# Reshaping a minibinder against ribonuclease VapC

The surface of Actinomycetes ribonuclease VapC covered by this 83-residue minibinder is built from helices and their connecting loops. It presents nonpolar side chains, exposed backbone and charged groups, many of them acidic.

Target sequence: MTLVDVGVWLAAVWGKHQHHEVAATWIDEHPGNLLFCRVTQTGLLRLLSNPSVMGSDVVTRSGAWRVFDQLLEDERISWVDEPMELEGVFRAVSAREDNSHKLWTDDYLAAFAQTASVELATLDRKLAARYPSVQVVTLGTGAH

Starting binder sequence: DKNEEELPGIMIFRRRIEEEDGIRRPFAILDPKTGEMHYFEVTLSFEEAKNYKATVVKDKDGNIRLRITTPKGTSYAKRTKKQ

Predicted structure:
Amino acid sequence: MTLVDVGVWLAAVWGKHQHHEVAATWIDEHPGNLLFCRVTQTGLLRLLSNPSVMGSDVVTRSGAWRVFDQLLEDERISWVDEPMELEGVFRAVSAREDNSHKLWTDDYLAAFAQTASVELATLDRKLAARYPSVQVVTLGTGAH
Amino acid sequence: DKNEEELPGIMIFRRRIEEEDGIRRPFAILDPKTGEMHYFEVTLSFEEAKNYKATVVKDKDGNIRLRITTPKGTSYAKRTKKQ
């Protein structure tokens, strides 16, 4: 079972994404279940409807829901609720003495994956080192 | 092709169907301008499935097509109904 980061979902569904083929192939060939949580669901919906991200490919919010619903027609893909004891783990990974305001979502997903005992798949090469208690699967992006 | 415009698109690999000597690869394409879903399918050998490219195009008549490129050449996915 693998919690999939928003960046992987976006790459998988957007044919102009730099890492589209890597992400789409990885999802297609994955042998286990692929998970959304509320944060990754809303993250994907937001990015698909953001013209600064998508440019001319931006969709309406209804269109973003159609993308999500199409993904969930794959029986391996499901949305899962927050595990009961998430907050304790989330506080432990995020209550730091810095002001790194961009880490909140990463900390949350890492805490989710740790608490639920699932893998976390990402395109971000920094996550594995940042969260050593989480089994992070970093997708290969090849030479640039 | 010369008369085809490559389009940006939202392209979802739907769950593949394994066959004896290859796969059937269904696709769902969302047209961001209209919100319409278009469905296509291609049959690929196991070797082709490892090394192909899918490109959304619009032909001279305005029809959305899905162009499939393999090392052996270019073909077009068959339009299908939602499964």

Every structure and binding outcome here is computed rather than measured. Each trial applies its swaps to the best design so far, called the baseline, and is compared with it. Swaps always refer to binder residues.

## 1. R14Y and R16I

R14Y and R16I, applied to the binder's first strand, yield a looser predicted binder. The arginines form salt bridges with target E73 and D28, respectively. Their replacements only graze or rest against D28, and binder R15 also loses its bonds to that residue. Removing positive charge beside these acids is a plausible cost.

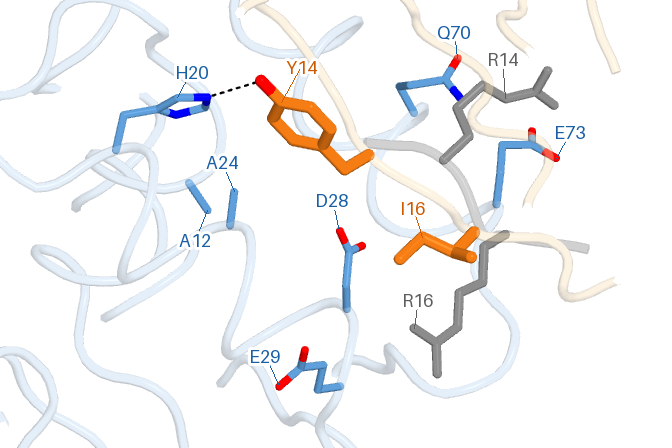
R14Y and R16I near target D28 and E73, with old side chains gray, new ones orange and target residues blue. Each close-up shows one of several predicted models, with close polar atoms joined by dashes; the text goes by what most predictions agree on, which may be fewer bonds.

## 2. R14L and R16I

In the R14L and R16I variant, the modelled interaction is weakened. Binder L14 lies against target Q70, but the same salt bridges disappear. Nonpolar contact seems a poor substitute for charge pairing, although R16I could account for both setbacks.

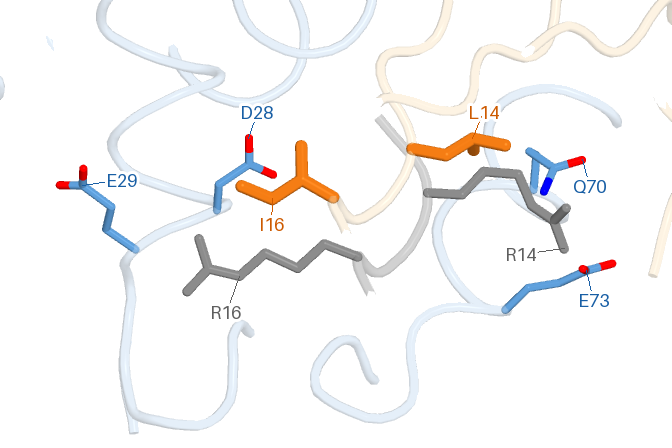
R14L and R16I near target D28, Q70 and E73.

## 3. M11N and K82S

A first-strand swap, M11N, together with the loop swap K82S, weakens predicted binding. Binder position 11 keeps its backbone hydrogen bond to target V13, and position 82 has no lasting contact either way. Nearby, binder G9 loses its bond to target G15, and binder I10 and I12 lose some packing. The polar asparagine may unsettle this stretch.

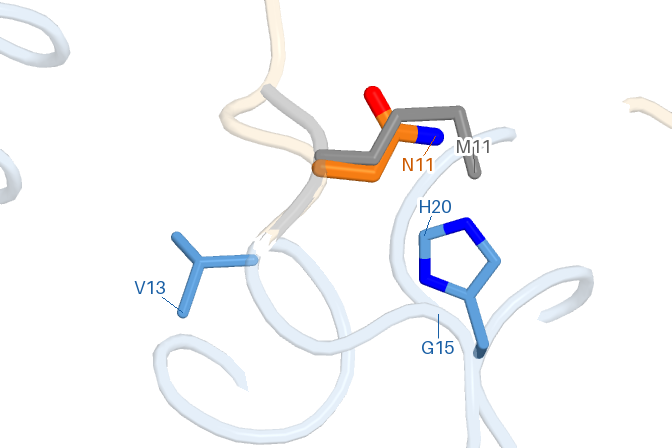
M11N beside target V13, G15 and H20.

## 4. I10Q and R79K

Taken as a whole, the I10Q and R79K variant is expected to bind more tightly, and it becomes the baseline. Loop position 10 trades packing against target V13 and V67 for a backbone hydrogen bond to G15, while position 79 stays out of the interface.

The binder also shifts. Its P8 bonds to the backbone of target K16, and its M11 exchanges a backbone bond for packing against target V13 and W14. The gain may come from this rearrangement more than from the glutamine side chain itself.

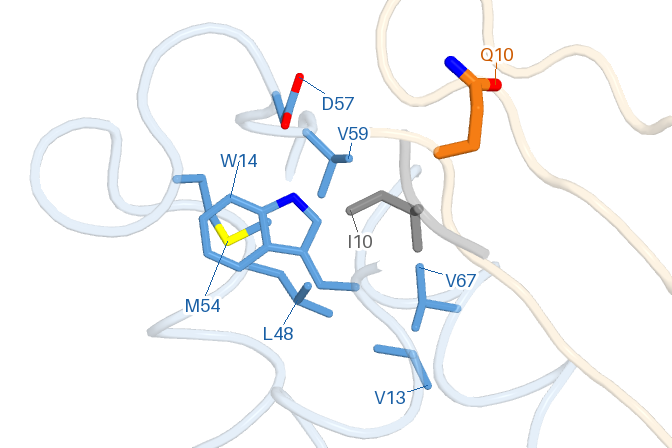
I10Q with target V13, W14 and V67.

## 5. G9Q and A49H

G9Q in a loop and A49H in the helix yield a much looser binder in the prediction. Both new residues merely brush the target. The binder moves again, losing the backbone bonds from its P8 and Q10 to target K16 and G15. Glycine may permit a loop shape that glutamine disfavors, though its role is not isolated.

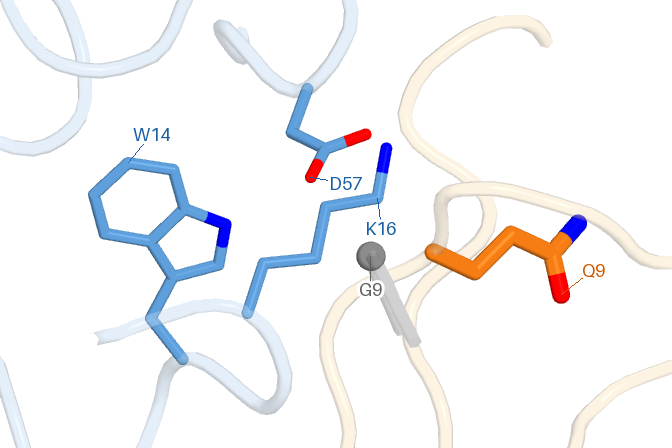
G9Q near target W14, K16 and D57.

## 6. I12M and R15H

With I12M and R15H in the first strand, the computed interaction is weakened. Binder M12 retains the backbone bond that I12 now makes to target V13, but loses the packing against H20. Binder R15 forms a salt bridge and a hydrogen bond with target E73, and the shorter, mostly neutral histidine supplies neither. Either loss could matter.

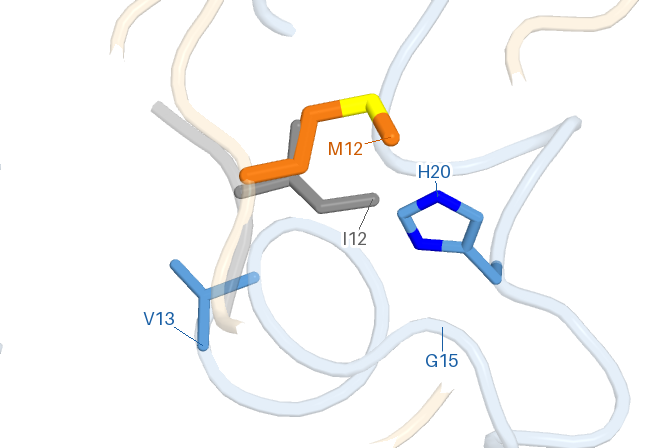
I12M beside target V13, G15 and H20.

## 7. P8T and R16Y

The loop swap P8T, paired with R16Y, weakens modelled binding. Binder T8 keeps the backbone bond to target K16 but lacks proline's packing there. Position 16 only skims target D28 before and after, so the contacts explain little.

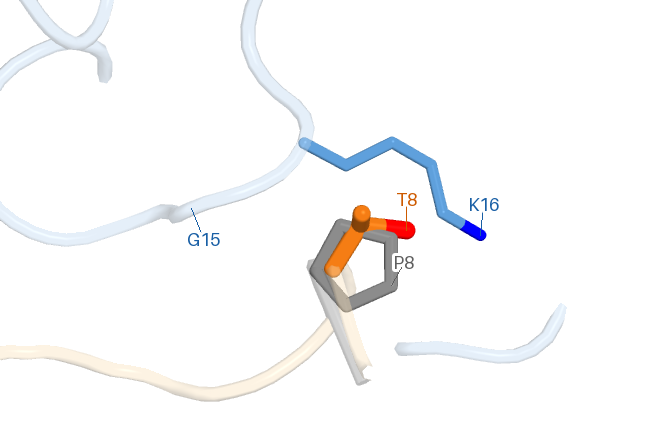
P8T beside target G15 and K16.

## 8. Q10Y and A49R

The Q10Y and A49R variant is expected to bind about as tightly as the baseline, which stays in place. Binder position 10 loses its backbone bond to target G15, and binder R49 scarcely reaches target E29. New contacts elsewhere, including a salt bridge from binder R14 to target E21, may compensate.

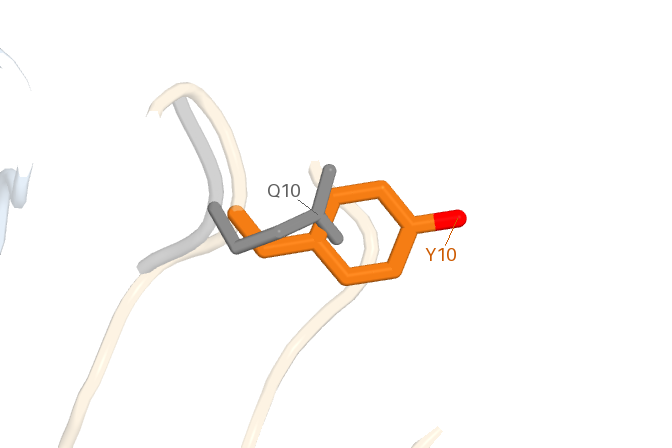
Q10Y, with no target residue close enough to be drawn.

## 9. M11F and L30Y

M11F and L30Y, on the first and second strands, yield a tighter predicted binder, and both are carried forward. Where methionine meets target V13 and W14, phenylalanine also reaches L48, M54, V59 and V67. Binder Y30 settles against target R66 and V67, which leucine only grazes. The aromatic rings probably bury this largely nonpolar surface more fully, but their contributions cannot be separated.

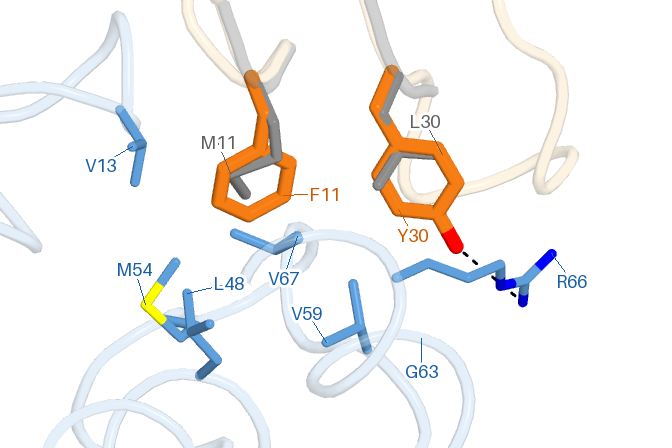
M11F and L30Y among target V13, L48, M54, V59, R66 and V67.

## 10. R16K and A28S

In the R16K and A28S variant, the predicted interaction is weakened. Binder K16 gains a salt bridge to target E29, and second-strand S28 replaces packing against target Q70 with a hydrogen bond. However, binder R15 loses its bond to the backbone of target E73 and its salt bridge with E75. New polar contacts need not repay those they displace.

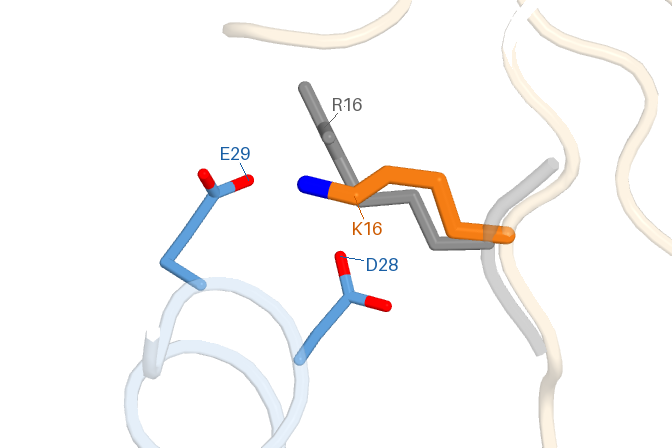
R16K near target D28 and E29.

## 11. I12L and F13H

Adjacent first-strand swaps, I12L and F13H, greatly weaken computed binding. Binder F13 nestles among target V13, V67, Q70 and L71, whereas histidine lies against I27 and D28. Binder L12 turns to target V67 and Q70, giving up the backbone bond to V13. The strand appears to lose both a hydrophobic anchor and its alignment.

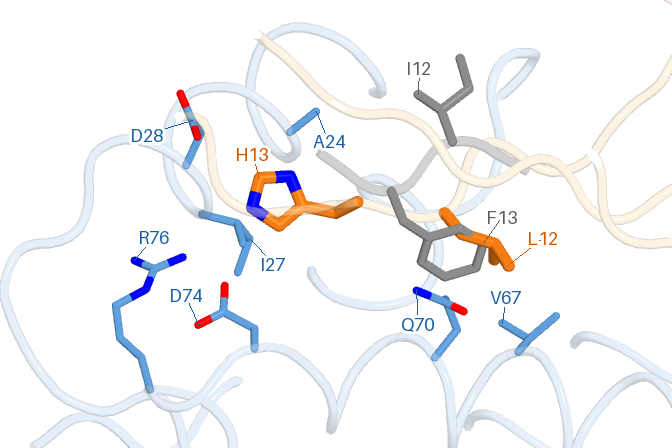
I12L and F13H with target I27, D28, V67 and Q70.

## 12. P8D and R15F

Taken together, P8D and R15F are expected to make binding far weaker. Binder D8 preserves proline's contacts with target K16. Binder F15 rests on target E73 and D74 but cannot reproduce arginine's hydrogen bond to E73 or salt bridge to E75. A nonpolar ring probably suits this acidic patch poorly, and the added aspartate may also contribute.

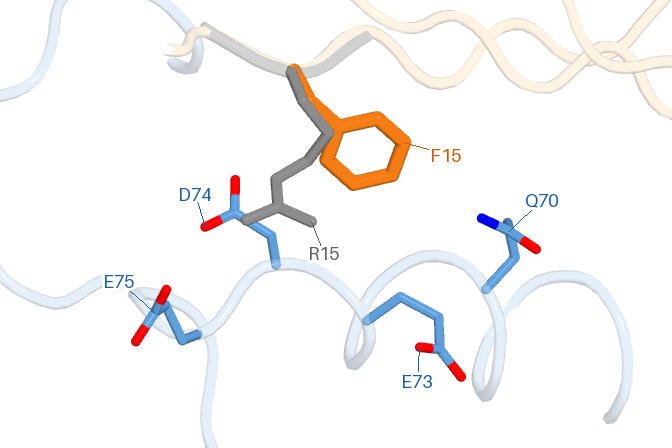
R15F near target E73, D74 and E75.

## 13. R16Q and K53R

R16Q and the fourth-strand swap K53R yield a looser modelled binder. Binder Q16 goes beyond arginine's glancing contact to bond with the backbone of target D28, and position 53 turns packing against target E21 into a salt bridge. These apparently useful contacts do not explain the decline.

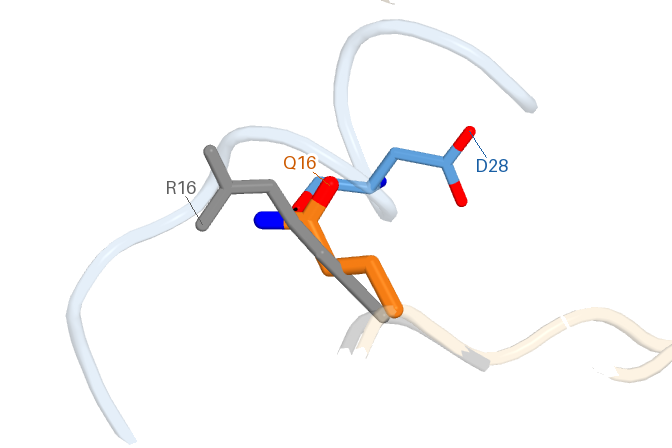
R16Q beside target D28.

## 14. R25K and K33L

In the R25K and K33L variant, the predicted interaction is roughly preserved, and the baseline is unchanged. On the second strand, lysine maintains arginine's salt bridge to target D28. Loop position 33 hardly meets target S56 in either form, consistent with the neutral result.

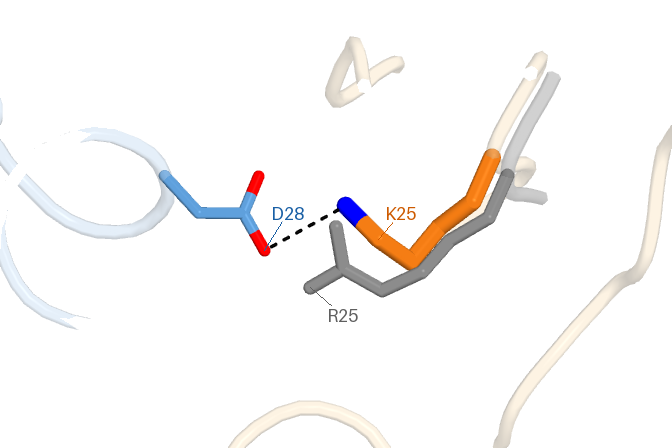
R25K beside target D28.

## 15. R25L and T80V

A strand swap and a loop swap, R25L and T80V, strengthen predicted binding and give the new baseline. Neither new residue makes a lasting target contact, so position 25 surrenders its salt bridge to target D28. Binder R14, however, gains salt bridges to target D28 and E21. Removing a competing arginine may let R14 settle there, although an effect of T80V cannot be excluded.

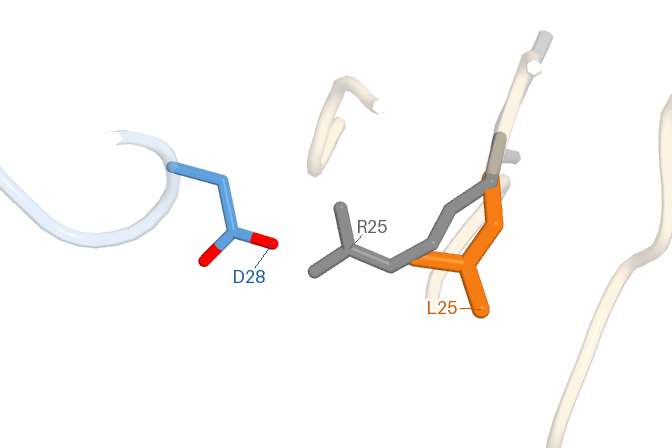
R25L with target D28.

## 16. R16H and M37L

The R16H and M37L variant is expected to bind much less tightly than the baseline. Binder H16 stays against target D28 and adds a bond to its backbone, but third-strand L37 loses most of methionine's contact with target Q70. Binder R14 also loses its contacts with target E21, A24 and T25, suggesting that the damage spreads beyond the swapped positions.

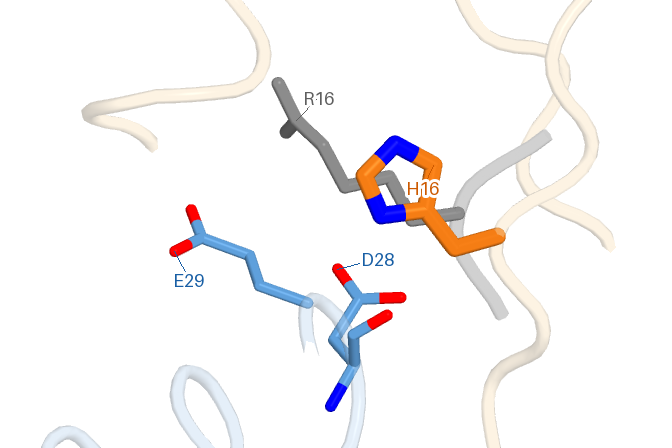
R16H near target D28 and E29.

## What the target wants from a binder

The best design comes from trial 15 and carries I10Q, M11F, R25L, L30Y, R79K and T80V. Its predicted binding is far better than that of the starting design, and its interface is modelled with confidence.

Final binder sequence: DKNEEELPGQFIFRRRIEEEDGIRLPFAIYDPKTGEMHYFEVTLSFEEAKNYKATVVKDKDGNIRLRITTPKGTSYAKKVKKQ

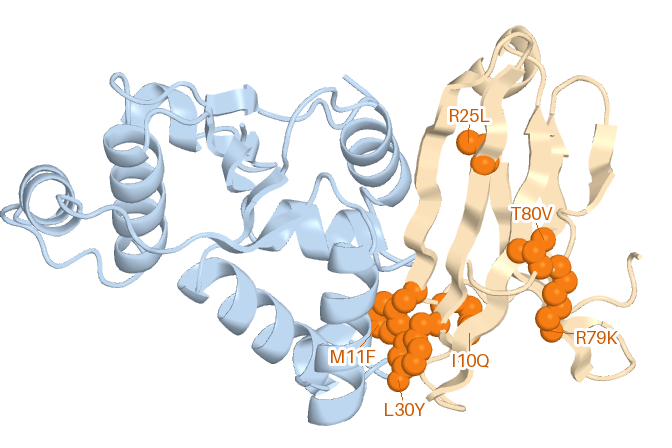
The final complex, with the target pale blue, the binder pale orange and side chains that differ from the start as orange spheres.

The predictions favor a binder whose positions 8, 10 and 12 pair with the backbone of target K16, G15 and V13, with proline, glycine and isoleucine retained at 8, 9 and 12. They favor aromatic side chains at binder positions 11, 13 and 30, covering the nonpolar surface around target V13 and V67. A small alanine at 28 and a long methionine at 37 complete the packing against target Q70.

Along the acidic edge, the predictions favor arginine at binder positions 14, 15 and 16. Binder R14 pairs with target E21 and D28, binder R15 pairs with target D74 and E75, and binder R16 rests on target D28. Positive charge is not needed everywhere, since binder position 25 accepts leucine.

Because every swap is tested with a partner, these preferences remain inferences. They argue against replacing the three arginines, putting polar residues at the hydrophobic anchors, or accepting a new hydrogen bond without checking what its neighbors lose.